Target, the bacillithiol system redox-active protein YtxJ from a Hydrogenedentes bacterium: MKALTSLPELDDCLIASAEKPVLIFKHSTACPISSQAYHEVAKYIQNASESDPKVYLVKVIEARPVSNQIADELALQHKSPQLILVKDRSVLWSSSHYGINEQAIREAVTGRRHSQS

Starting binder, a nanobody numbered sequentially along its chain: QVQLVESGGGLVQAGGSLRLSCAASGNISKSKTWGWYRQTPGSQRELVATIRFYKYYGAGNTNYVDSVKGRFTISGDNAKNTVYLQMSSLKPEDTAVYYCNLNARLPGEPRRYDYWGQGTQVTVSS

All structures and binding outcomes here are computed predictions, and none has been measured.

## Round 1: position 103

The binder's Asn103, in CDR3, only grazes the target's Arg89. Should I worry that mutating asparagine 103 to aspartate might wreck predicted binding?

Result: No, binding is predicted to improve, and this becomes the running best. Asp103 makes no lasting contact in this model, so contacts do not explain the gain, though a negative charge near Arg89 may help.

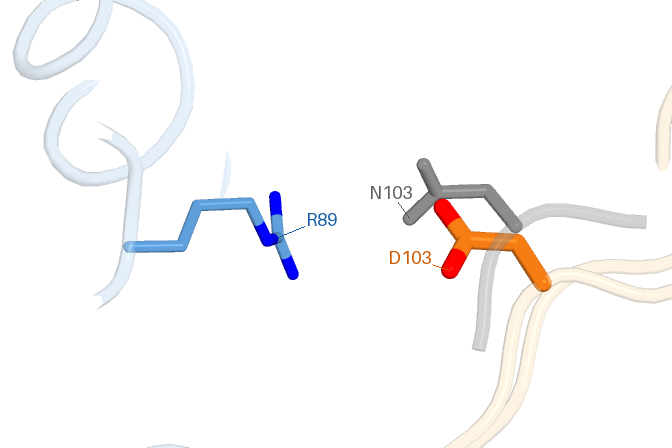
Asparagine 103 to aspartate near Arg89, with the old side chain gray, the new one orange and target residues blue. Each close-up shows one of several predicted models, with close polar atoms joined by dashes; the discussion ignores those that don't recur across predictions.

## Round 2: position 112

The binder's Arg112, in CDR3, forms a salt bridge with the target's Glu73 and rests against the like-charged Arg89. Is the arginine 112 to threonine variant a stronger predicted binder than the running best?

Result: No, it is predicted to be weaker and is dropped. Thr112 merely brushes Arg89. It removes the charge repulsion but is probably too short to reach Glu73.

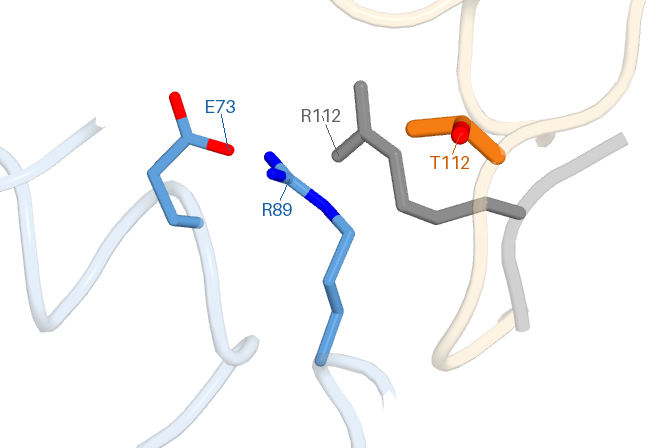
Arginine 112 to threonine, with the target's Glu73 and Arg89.

## Round 3: position 56

The binder's Tyr56, in CDR2, lies against the target's Asn68. What is the predicted binding consequence of tyrosine 56 to arginine?

Result: Predicted binding is essentially unaltered, so Tyr56 stays. Arg56 still meets Asn68 and adds a salt bridge to the target's Asp72. However, the binder's Arg105 loses its own bridge to Asp72, and its Ser31 switches a hydrogen bond from Asp72 to Glu73. The gains and losses seem to cancel.

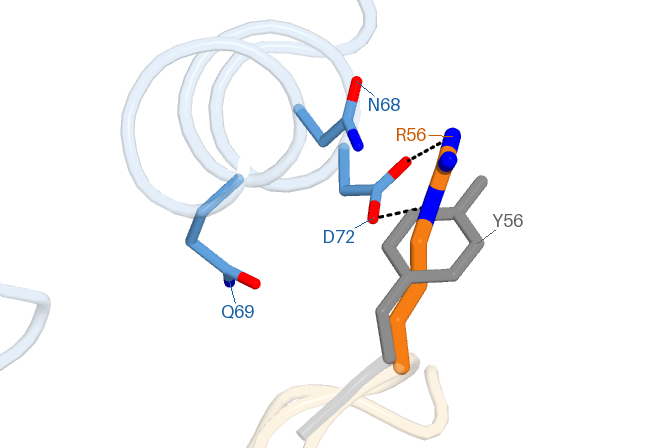
Tyrosine 56 to arginine, with the target's Asn68, Gln69 and Asp72.

## Round 4: position 105

The binder's Arg105, in CDR3, grips the target's Asp72 through a salt bridge and a hydrogen bond to its backbone, and also touches Ala75. Does arginine 105 to histidine make the binder stick better in the model?

Result: No, predicted binding worsens, and Arg105 stays. His105 keeps only the bond to the backbone. Shorter and mostly uncharged, histidine is probably a poor partner for the acidic Asp72.

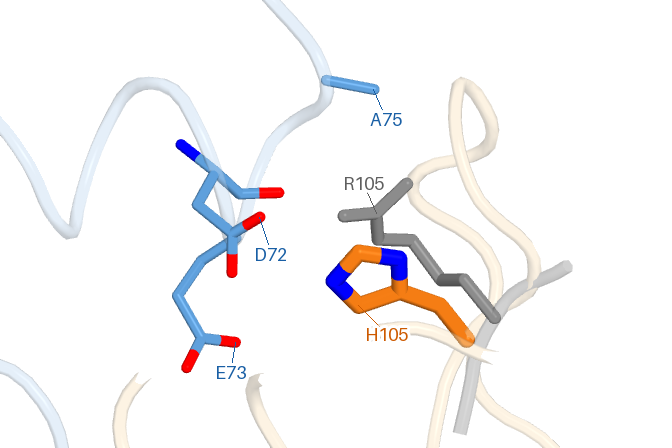
Arginine 105 to histidine, with the target's Asp72, Glu73 and Ala75.

## Round 5: position 112

The binder's Arg112 still pairs with the target's Glu73 while sitting against Arg89. Is arginine 112 to tyrosine a predicted gain-of-affinity mutation?

Result: Yes, predicted affinity improves, and Tyr112 joins Asp103 in the running best. It hydrogen-bonds to both the side chain and the backbone of Glu73 and leans on Arg89. Tyrosine appears to offer the reach that threonine lacks without arginine's repulsive charge.

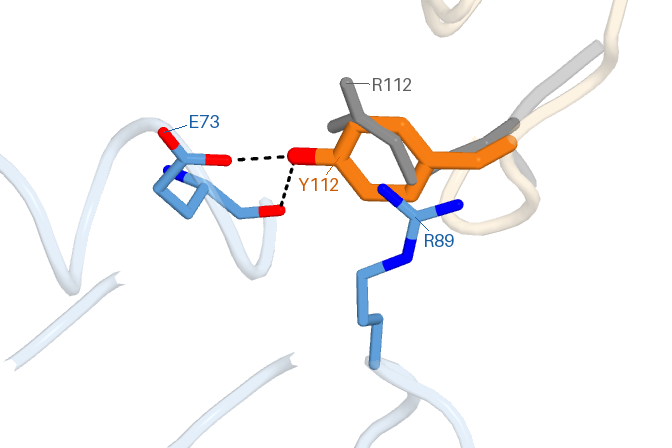
Arginine 112 to tyrosine, with the target's Glu73 and Arg89.

## Round 6: position 57

The binder's Tyr57, in CDR2, nestles against the target's Leu7 and Pro65 and hydrogen-bonds to Asn68. Should I fear for predicted binding with tyrosine 57 to threonine?

Result: Yes, binding is predicted to worsen, so Tyr57 stays. Thr57 retains only Leu7, although the binder's Tyr56 gains contact with Asn68. The small side chain probably cannot span this partly hydrophobic patch as the ring does.

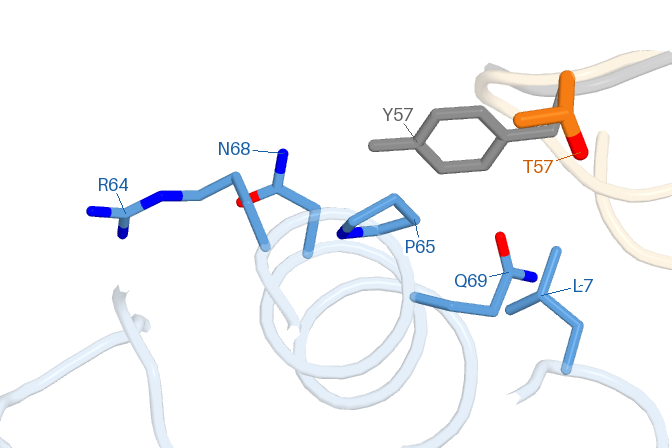
Tyrosine 57 to threonine, with target residues including Leu7, Pro65 and Asn68.

## Round 7: positions 105 and 112

The binder's Arg105 bonds to the backbone of the target's Asp72 and Glu73 and forms a salt bridge with Asp72, while its Tyr112 engages Glu73 and Arg89. With arginine 105 to leucine and tyrosine 112 to asparagine, is predicted binding stronger than in the running best?

Result: No, it is predicted to be far weaker, and both mutations are discarded. The model cannot place this binder reliably, so new contacts are unknown. Leucine's side chain cannot make polar bonds and asparagine may be too short, but their effects cannot be separated.

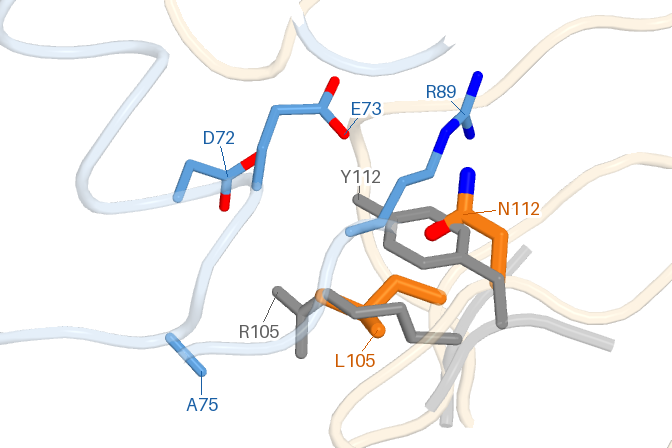
Arginine 105 to leucine and tyrosine 112 to asparagine, with the target's Asp72, Glu73, Ala75 and Arg89.

## Round 8: positions 55 and 107

The binder's Lys55, in CDR2, lies against the target's Asp72 and forms a salt bridge with it, while Pro107, in CDR3, has no consistent contact. What do lysine 55 to arginine and proline 107 to alanine do to predicted binding?

Result: Predicted binding is enhanced, and both enter the running best. Arg55 repeats lysine's contacts and Ala107 makes no lasting ones, so contacts do not explain the gain. Arginine's broader charged group or a more flexible CDR3 might help, but neither mutation can be credited alone.

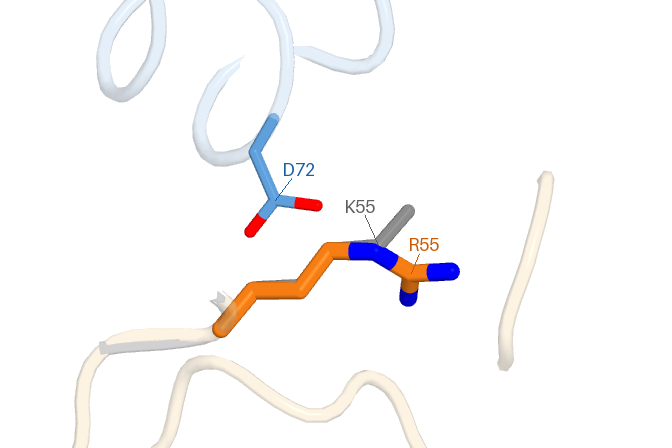
Lysine 55 to arginine, with the target's Asp72.

## Round 9: position 56

In the current running best, the binder's Tyr56 has no persistent hold on the target. Does tyrosine 56 to isoleucine give a better modelled grip?

Result: No, predicted binding worsens, and Tyr56 stays. Ile56 skims the target's Asn68, and the binder's Arg105 loses its salt bridge to Asp72. Unlike arginine at position 56, isoleucine offers no replacement bridge, which may explain the difference.

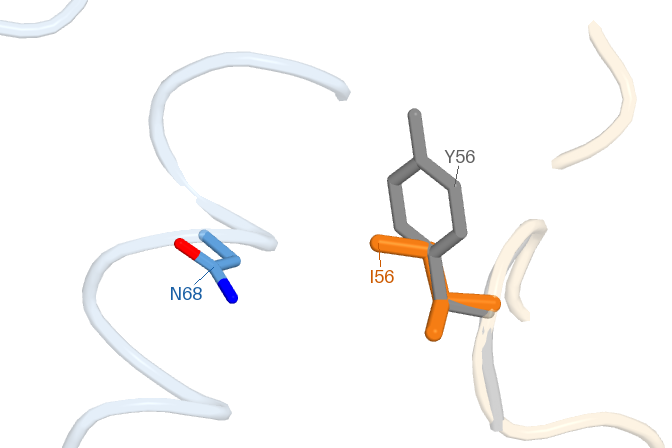
Tyrosine 56 to isoleucine, with the target's Asn68.

## Round 10: positions 56 and 105

The binder's Tyr56 has no regular partner, whereas its Arg105 engages the target's Asp72, Glu73 and Ala75. Is tyrosine 56 to isoleucine with arginine 105 to glutamine a predicted gain in affinity?

Result: No, predicted affinity falls, and neither is kept. Ile56 settles against Asn68 and Asp72, while Gln105 bonds only to the Glu73 backbone. The binder also loses Ser31's hydrogen bond to Asp72, Arg55's packing there and Tyr112's bond to the Glu73 backbone. A looser hold around Asp72 is a plausible cause, but Ile56 is unfavorable alone, so glutamine's share is unclear.

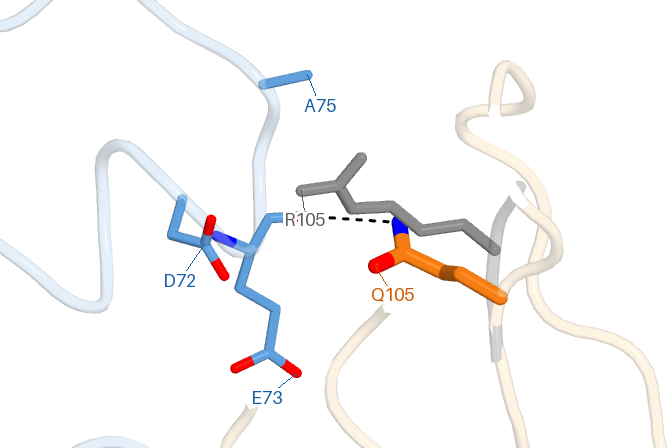
Arginine 105 to glutamine, with the target's Asp72, Glu73 and Ala75.

## Round 11: positions 30 and 56

Neither the binder's Lys30, in CDR1, nor its Tyr56 touches the target consistently. Should I worry about predicted binding with lysine 30 to arginine plus tyrosine 56 to isoleucine?

Result: Yes, binding is predicted to worsen, and the pair is dropped. Arg30 finds no stable partner, Ile56 brushes the target's Asn68, and the binder's Arg105 again loses its bridge to Asp72. This echoes round 9, suggesting that isoleucine is responsible.

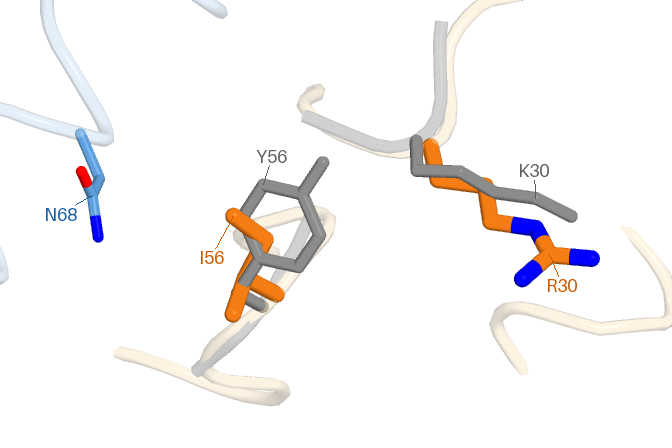
Tyrosine 56 to isoleucine and lysine 30 to arginine, with the target's Asn68.

## Round 12: position 31

The binder's Ser31, in CDR1, hydrogen-bonds to the target's Gln69 and Asp72. Is the serine 31 to alanine variant predicted to outbind the running best?

Result: No, it is predicted to be far weaker, so Ser31 stays. Ala31 has only glancing contact with Gln69, Asp72 and Glu73. The mutation removes just a hydroxyl, which suggests that its hydrogen bonds to this helix are a major anchor.

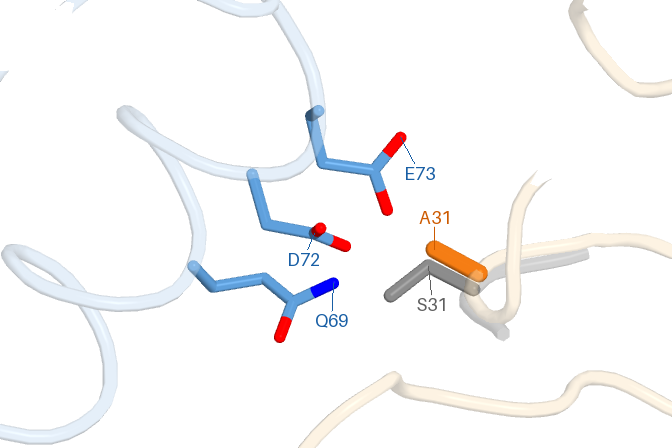
Serine 31 to alanine, with the target's Gln69, Asp72 and Glu73.

## Round 13: position 30

The binder's Lys30 makes no sustained contact with the target. What is the predicted consequence of lysine 30 to arginine alone?

Result: Predicted binding is about the same, and Lys30 stays. Arg30 also finds no partner, as might be expected of a charge-preserving swap outside the interface. This supports blaming Ile56 in round 11.

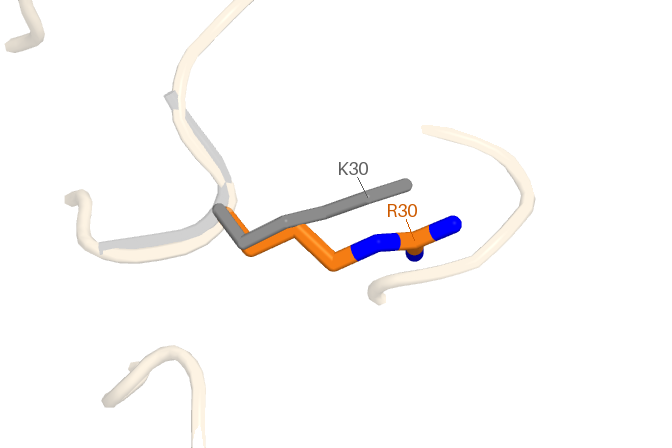
Lysine 30 to arginine, with no target residue close enough to draw.

## Round 14: position 54

The binder's Tyr54, in CDR2, fits against the target's Leu7, Asp11 and Gln69 and hydrogen-bonds to Asp11. Does tyrosine 54 to methionine help the binder stick in the model?

Result: No, predicted binding becomes far worse, and Tyr54 stays. No trustworthy bound arrangement emerges. Methionine is hydrophobic but lacks the flat ring and the hydroxyl, either or both of which may be needed here.

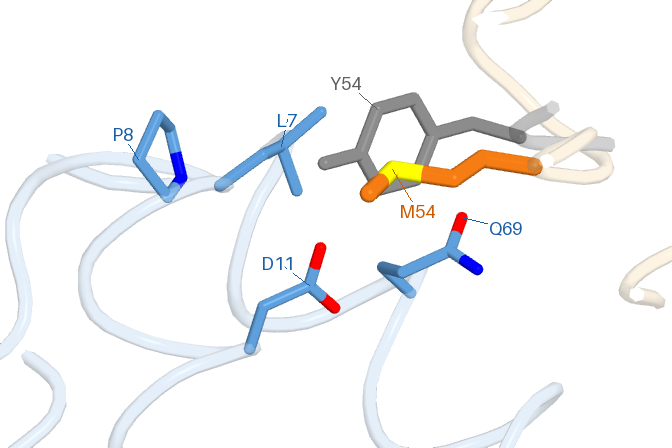
Tyrosine 54 to methionine, with the target's Leu7, Pro8, Asp11 and Gln69.

## Round 15: position 55

The binder's Arg55 rests on the target's Asp72 and forms a salt bridge with it. Is arginine 55 to isoleucine a predicted gain-of-affinity mutation?

Result: No, predicted affinity drops, and Arg55 stays. Ile55 touches Asn68, Gln69 and Asp72, and its backbone hydrogen-bonds to Gln69, but the salt bridge is gone. The binder's Tyr56 gains the target's Pro65, while Tyr57 loses Leu7, Pro65 and Asn68. The new contacts apparently cannot offset the missing charge and the displaced ring.

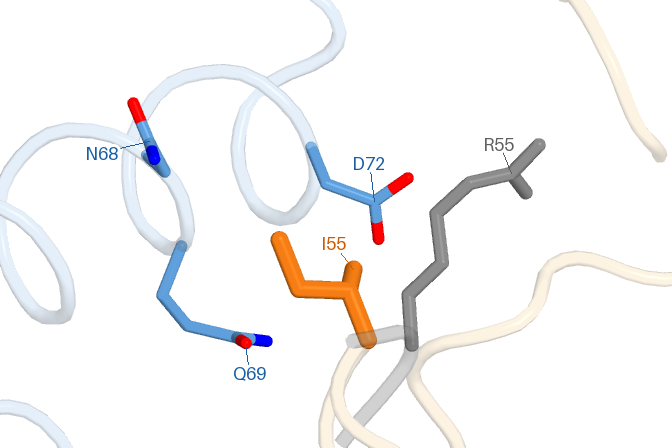
Arginine 55 to isoleucine, with the target's Asn68, Gln69 and Asp72.

## The overall best design

The best design comes from round 8 and carries lysine 55 to arginine, asparagine 103 to aspartate, proline 107 to alanine and arginine 112 to tyrosine. It is predicted to bind far better than the start, with a confidently modelled interface in which Asp103 now forms a salt bridge with the target's Arg89.

Final sequence: QVQLVESGGGLVQAGGSLRLSCAASGNISKSKTWGWYRQTPGSQRELVATIRFYRYYGAGNTNYVDSVKGRFTISGDNAKNTVYLQMSSLKPEDTAVYYCNLDARLAGEPRYYDYWGQGTQVTVSS

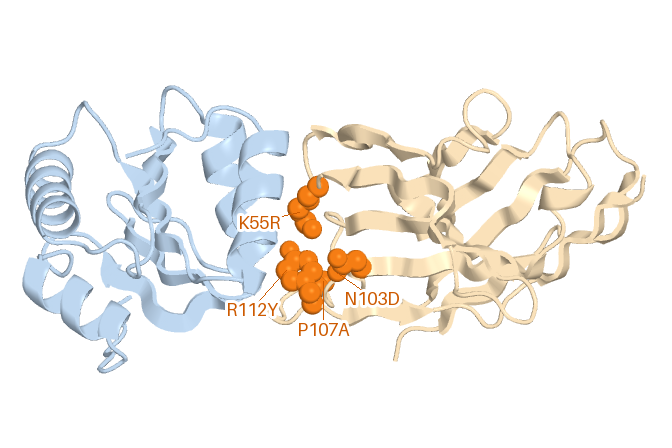
The whole final complex, with the target pale blue, the binder pale orange and the mutated side chains as orange spheres.

## What this target wants

The predictions favor a polar grip on the target's helical Gln69, Asp72 and Glu73, using a serine hydroxyl at binder position 31 and long, positive side chains at 55 and 105. They favor tyrosines at 54 and 57, which cover the target's Leu7 while hydrogen-bonding to Asp11 and Asn68, respectively. The binder's Arg52 bridges Asp11 and Glu73, though it is never varied. Near the target's Arg89, they favor aspartate at 103 and a large, neutral hydrogen-bonding side chain, tyrosine, at 112.

The predictions argue against removing the hydroxyl at 31, replacing the tyrosines at 54 and 57 with methionine and threonine, shrinking 112, giving up the charge at 55 or 105, or placing isoleucine at 56.